# Nanobody changes at the surface of Kkor_0335

The target is the UPF0250 protein Kkor_0335 from Kangiellaceae.

Target sequence: MTQNYDRDELWQFPCEICFKVMAVNRDGIDMEVAEVVNRHAPNDYSPASKLSRDGNYVSLSFMVVVETKEQVDAMYREVFTVEGVKMTL

Starting nanobody, numbered sequentially along the chain: EVQLVESGGGLVQPGGSLRLSCAASGFTDDFLYASWVRQAPGKGLEWVATIRYDTGKIDYVDSVKGRFTISRDNAKKSLYLQMNSLRAEDTAVYYCAKLSLGPSARVYRGQGTLVTVSS

Every structure and every effect on binding described here is predicted by computation rather than measured.

## The CDR loops and the helical face

What do Y33->T in CDR1 and L101->Y and S104->E in CDR3 do together?

Predicted binding is about unchanged, and the starting design remains the parent sequence, on which the next trial builds. Binder T33 still touches target F80 but lacks tyrosine's contacts with M87 and T88, including its hydrogen bonds. Binder E104 loses serine's bond to the target's E9 backbone, while Y101 adds contact with target D73 and a hydrogen bond to R77. These effects may cancel.

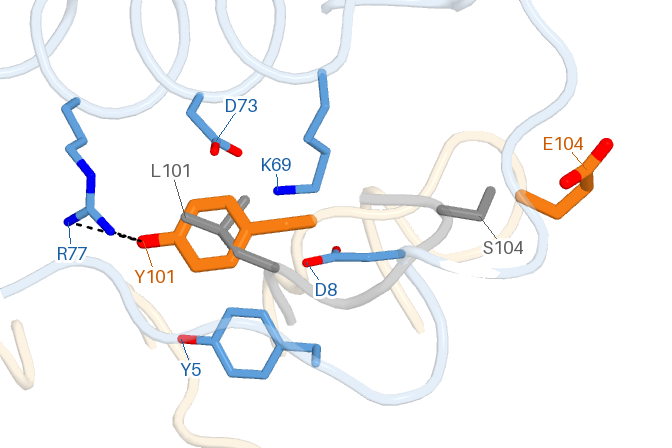
L101->Y and S104->E near target K69, D73 and R77, with the old binder overlaid on the new pose, old side chains gray, new ones orange and target residues blue. Throughout, dashed lines are the polar contacts of just the one model drawn; the discussion ignores those that don't recur across predictions.

Does A105->P in CDR3 make a difference?

Computed binding holds level, so the change is dropped. Alanine only grazes the target, whereas proline rests against its helix residues K69, V72 and Y76. Here, added contact brings no evident benefit.

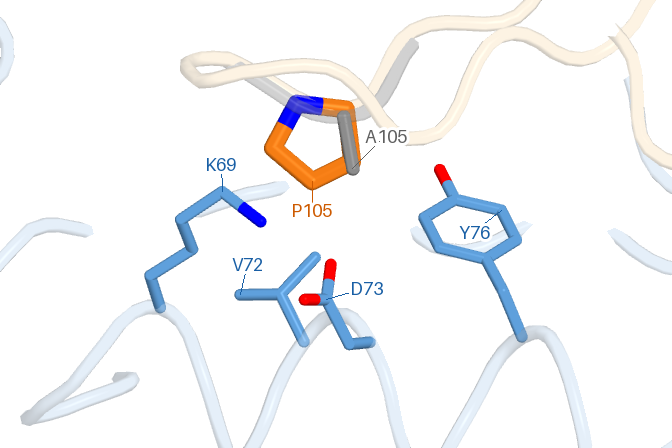
A105->P beside target K69, V72, D73 and Y76.

How does L32->W in CDR1 fare?

It is predicted to bind worse. The binder's leucine lies against target R77, and the tryptophan variant cannot be placed reliably. Its double ring may be too bulky for this spot beside the helix.

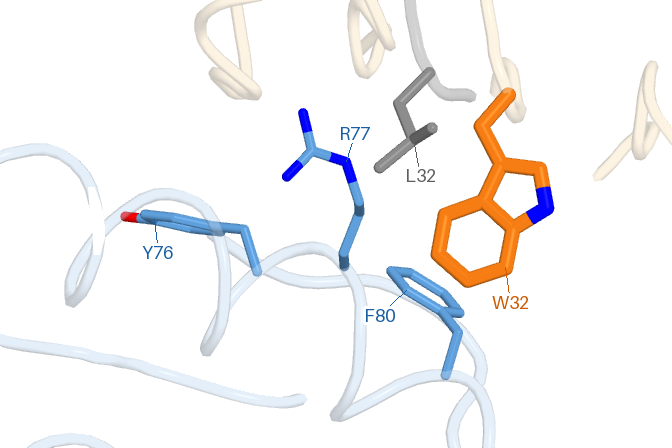
L32->W with target Y76, R77 and F80.

What follows from G102->Q, P103->D and S104->W in CDR3?

Predicted binding is reduced, and the variant's placement is uncertain. In the parent sequence, the G102 backbone hydrogen-bonds to target K69, P103 brushes target W11 and K69, and S104 bonds to the target's E9 backbone. Replacing flexible glycine and rigid proline together could reshape the loop, though no single change can be blamed.

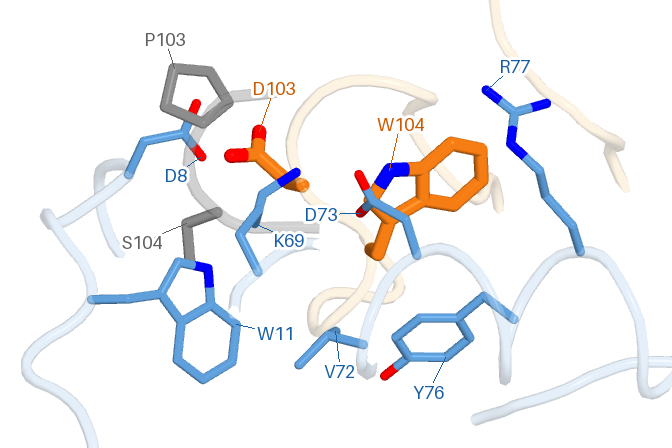
S104->W and P103->D overlaid on the earlier pose, near target W11, K69 and D73.

## The strand from K86 to L89 and its neighbors

What is the effect of Y33->T with the CDR3 changes V107->L and Y108->H?

There is no clear predicted gain or loss, and the parent sequence stays. Binder T33 again reaches only target F80. Binder L107 keeps target L89 but loses Y76 and T88, and H108 gives up tyrosine's contact with target Y5. Elsewhere, binder L32 gains target F80 and S104 loses its hydrogen bond. The contacts do not explain why so much loss is tolerated.

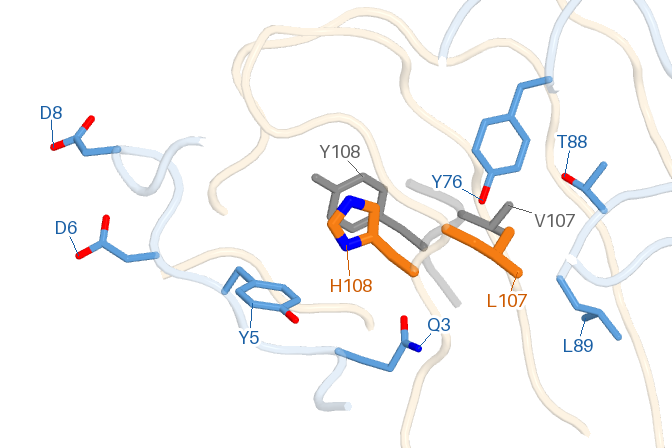
V107->L and Y108->H with target Y5, Y76, T88 and L89.

What happens with Y33->L, D59->G and R106->K, one in each CDR?

Computed binding goes down sharply, with no dependable model of the complex. In the parent sequence, Y33 hydrogen-bonds to target T88, D59 forms a salt bridge with target K86, and R106 pairs with target E9 while lying against Y5. Glycine cannot supply the charge that suits K86, which is one possible cause.

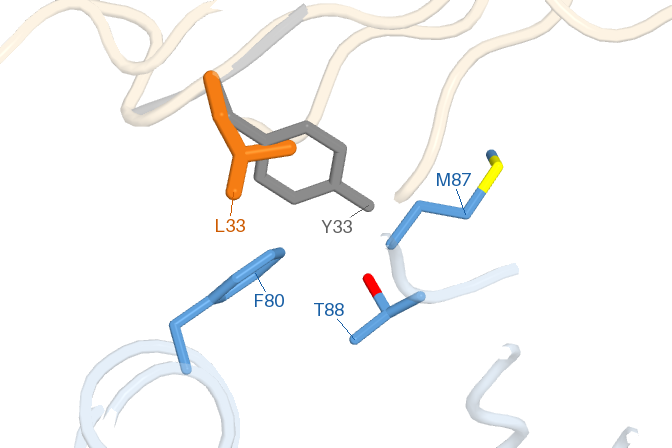
Y33->L overlaid on the earlier pose, with target F80, M87 and T88.

And Y33->F combined with R52->P and D59->S in CDR2?

This is a large predicted loss, and the binding geometry is unresolved. Phenylalanine lacks tyrosine's hydrogen-bonding hydroxyl, proline replaces an arginine that leans on target F80, and serine cannot form the salt bridge to target K86. Proline may also distort CDR2. The trial does not separate these explanations.

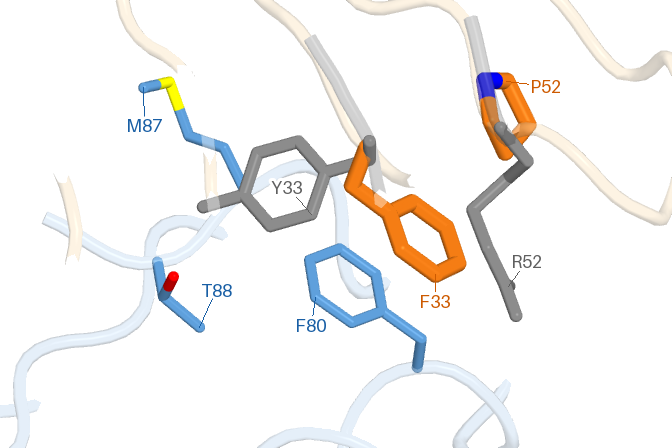
Y33->F and R52->P near target F80, M87 and T88.

How does the binder respond to L101->P, R106->K and V107->A in CDR3?

The set is expected to reduce affinity, and it yields no trustworthy arrangement. The parent sequence sets L101 against target R77, R106 against target Y5 and E9, and V107 against target Y76, T88 and L89. Lysine preserves the charge, but alanine offers less hydrophobic surface and proline restricts the backbone. Any of the three could contribute.

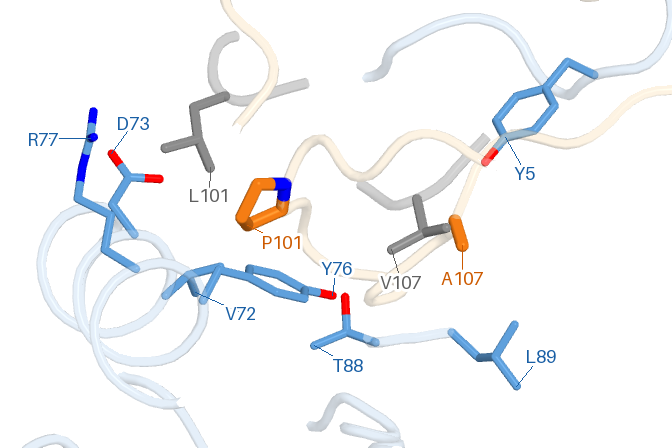
L101->P and V107->A overlaid on the earlier pose, with target Y76, R77, T88 and L89.

## CDR3 between the helix, the strand and the N-terminal loop

What comes of L32->F, G102->S and A105->V?

Predicted binding is essentially unchanged, so none is kept. Binder F32 meets target F80 instead of R77, S102 loses glycine's backbone bond to target K69, and V105 settles against target V72, D73 and Y76. Binder R106 gains a salt bridge to target D8, but the binder's R52, S104 and V107 each lose a contact, suggesting an even trade.

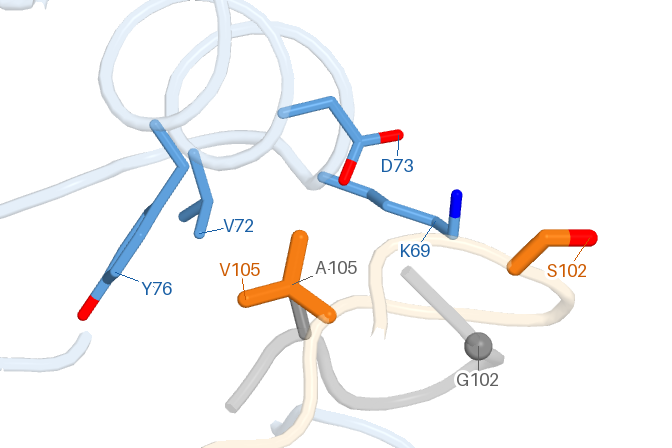
A105->V and G102->S beside target K69, V72, D73 and Y76.

Where do P103->Y, S104->N and V107->T lead?

Computed binding goes up, and this variant becomes the parent sequence. Threonine has valine's branched shape but carries a hydroxyl, so binder T107 stays against target T88 and L89 while hydrogen-bonding to the T88 backbone and side chain. It leaves target Y76, which binder L101 now touches.

Binder N104 lies against target W11 and bonds to its backbone, while Y103 only skims target R7 and K69. The new hydrogen bonds plausibly help, although the credit belongs to the set.

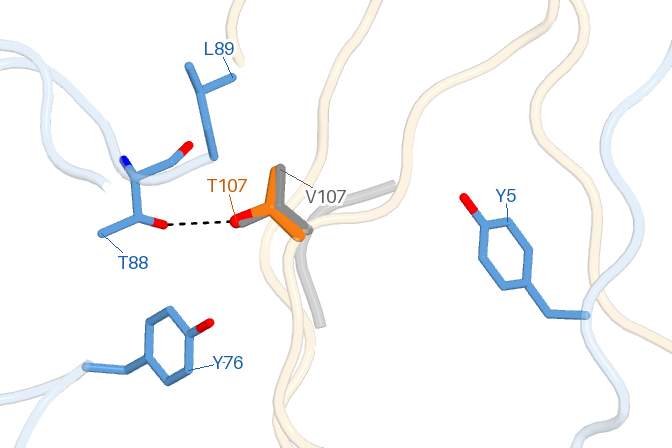
V107->T with target Y5, Y76, T88 and L89.

What does T107->L do on its own?

Predicted binding is greatly reduced, and the complex has no reliable geometry. Leucine is larger than threonine and cannot make its hydrogen bonds to target T88, which suggests that a small polar residue suits this loop. Leucine is tolerated in the earlier trial with T33 and H108, so its cost seems to depend on what it replaces and what surrounds it.

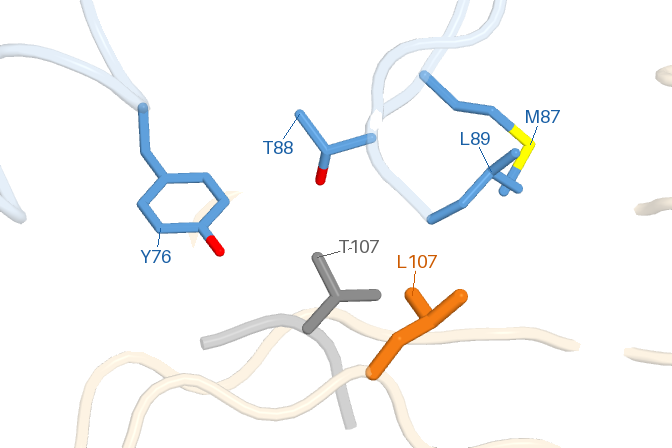
T107->L near target Y76, M87, T88 and L89.

How about G26->Q and Y33->W in CDR1, together with T107->Q?

The variant is predicted to bind far worse. Binder position 26 makes no lasting contact before or after. Binder W33 covers target F80, M87 and T88 but loses tyrosine's hydrogen bonds. The longer Q107 still bonds to target T88, though its backbone partner moves from T88 to L89. The exact fit along the strand may matter more than polarity alone.

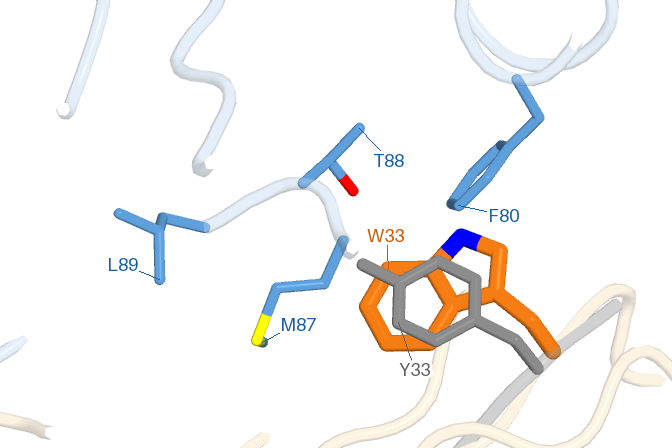
Y33->W with target F80, M87, T88 and L89.

What does A105->P do in the current parent sequence?

It gives a predicted gain and is carried forward. Alanine here touches target Y76, whereas proline nestles among target W11, K69 and V72. Binder R106 also reaches W11, and framework E46 forms a salt bridge with target R53, although the binder's like-charged R38 comes close too.

The same change is neutral in the starting design. Proline's rigid, nonpolar ring may therefore help only once the surrounding loop has been altered.

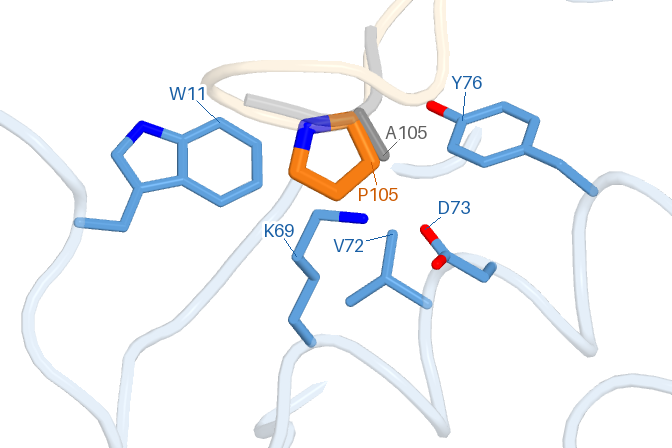
A105->P among target W11, K69, V72, D73 and Y76.

What results from R52->L, D59->E and N104->V?

Computed binding goes down steeply, and the binder shifts on the target. Binder L52 retains target F80, and E59 keeps the salt bridge to target K86 but no longer lies snugly against it. Binder V104 still touches target W11, yet loses asparagine's hydrogen bonds to the E9 and W11 backbone. Other contacts rearrange with the shift, so the cause remains uncertain.

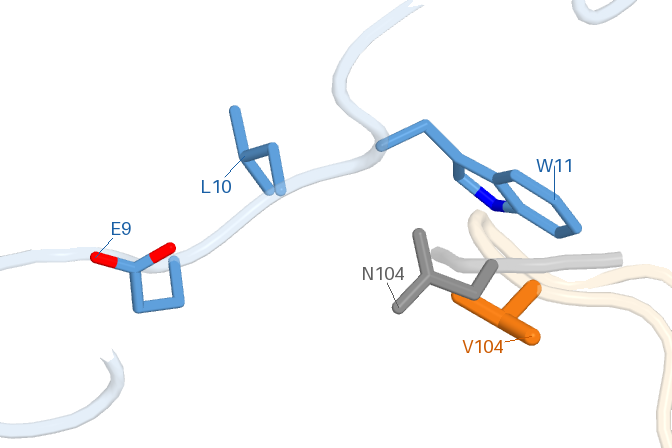
N104->V beside target E9, L10 and W11.

What is the consequence of Y108->G in CDR3?

It is expected to reduce affinity greatly. The binder's tyrosine rests against target Y5, which glycine hardly reaches. Although P105 gains target Y76, binder N104 loses its bonds to the target backbone and L101 loses target D73. Since H108 is tolerated in an earlier combination without steady Y5 contact, glycine may also harm by loosening the loop.

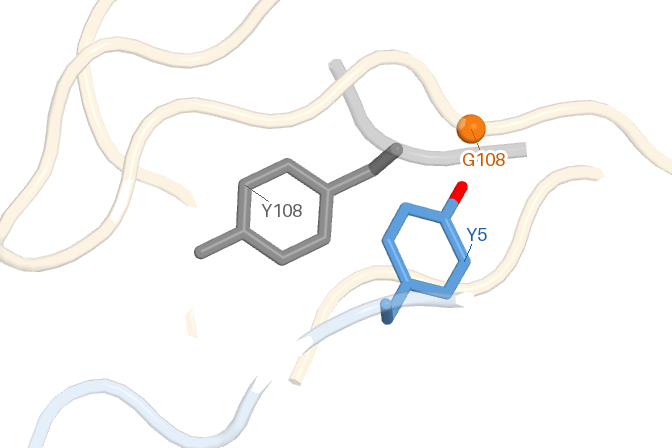
Y108->G next to target Y5.

## The helical face from K69 to F80

How do L32->Y, Y33->A and Y103->E work out?

Predicted binding is improved, and all three enter the parent sequence. Binder Y32 lies against target F80 instead of R77. Binder A33 also touches F80, giving up tyrosine's contacts with M87 and T88, and E103 trades contact with target R7 for a salt bridge to K69.

Binder L99 joins the cluster at F80, and G102 and P105 gain contacts with target D73, while N104 loses its bonds to the target backbone. A small residue at 33 may let the binder close around F80, but this trial isolates no change.

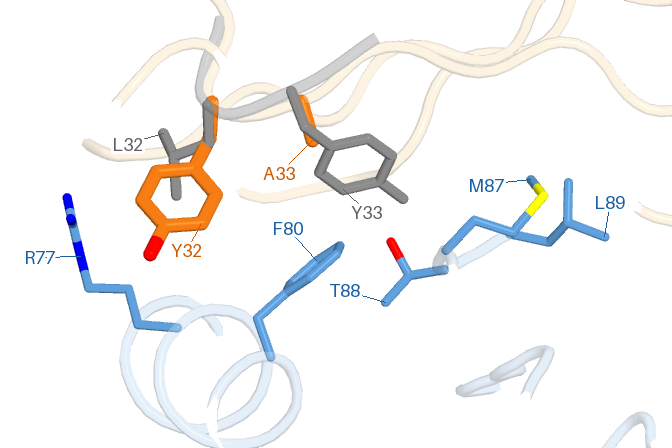
Y33->A and L32->Y with target R77, F80, M87 and T88.

What happens when E103->Y restores the tyrosine?

Computed binding stays about the same, so the parent sequence keeps E103. The salt bridge to target K69 gives way to a hydrogen bond from the binder's backbone. Binder N104, R106 and R109 also gain polar contacts with target W11, E9 and Y5, respectively. The salt bridge appears replaceable, which points to the CDR1 pair as the likelier source of the preceding predicted gain.

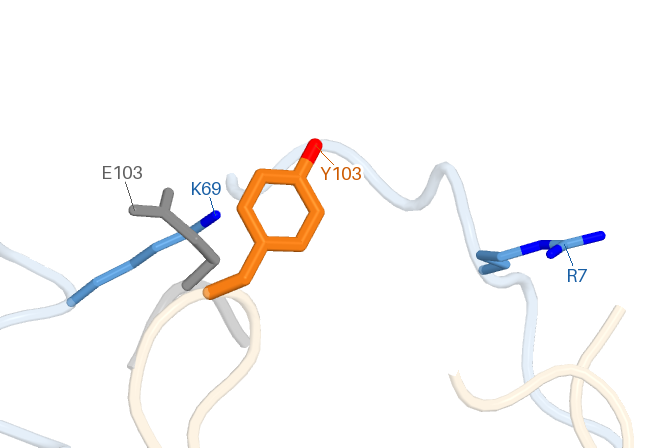
E103->Y near target R7 and K69.

What do T50->D in CDR2 and G102->H and P105->H in CDR3 bring?

They bring a large predicted loss and no credible placement. In the parent sequence, T50 hydrogen-bonds to the target's K86 backbone, the G102 backbone bonds to target D73, and P105 fits among target W11, K69, V72 and D73. Aspartate may bury a charge by the strand, and the histidines may crowd the helix, but their effects cannot be separated.

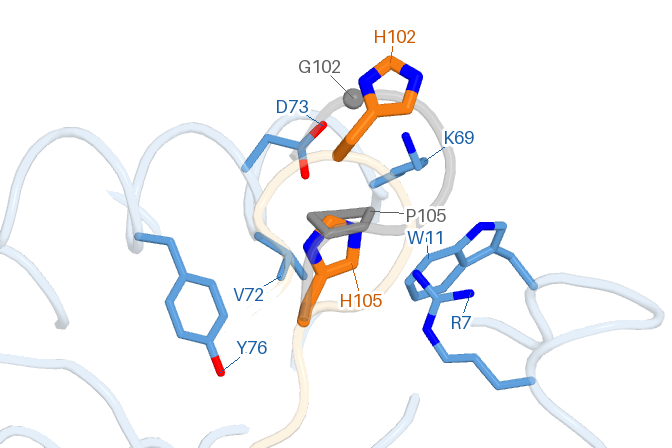
P105->H and G102->H with target W11, K69, V72 and D73.

## The whole interface

The best design carries L32->Y, Y33->A, P103->E, S104->N, A105->P and V107->T, and is predicted to bind far better than the starting nanobody.

Its sequence: EVQLVESGGGLVQPGGSLRLSCAASGFTDDFYAASWVRQAPGKGLEWVATIRYDTGKIDYVDSVKGRFTISRDNAKKSLYLQMNSLRAEDTAVYYCAKLSLGENPRTYRGQGTLVTVSS

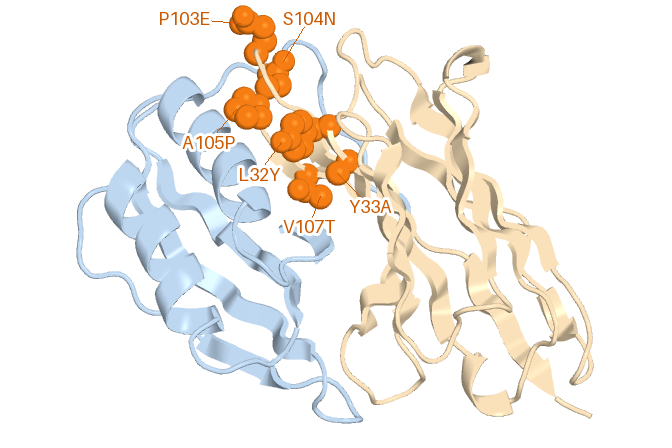
The final complex, with the target pale blue, the binder pale orange and side chains that differ from the start as orange spheres.

Along the target's strand, the predictions favor a small, hydrogen-bonding threonine at binder position 107, facing target T88 and L89. Binder T50 and D59 hold target K86, and every combination that alters D59 is a large predicted loss, though none isolates it. The binder's hydrophobic framework residues V37, W47 and V61 cover target M22, Y57 and M87 and remain untested.

On the helical face, the predictions favor an aromatic Y32 paired with a small A33 around target F80, leucines at 99 and 101 against target Y76, and a compact P105 near target W11 and V72, with proline helping only in the altered CDR3. Binder position 103 accepts glutamate or tyrosine beside target K69. At the target's N-terminal loop, they favor keeping the ring of binder Y108 against Y5.

The clearest things to avoid, each a predicted loss on its own, are tryptophan at 32, leucine in place of T107 and glycine at 108. Proline at 52 or 101, aspartate at 50 and histidine at 102 or 105 are also suspect, on the weaker evidence of combined changes.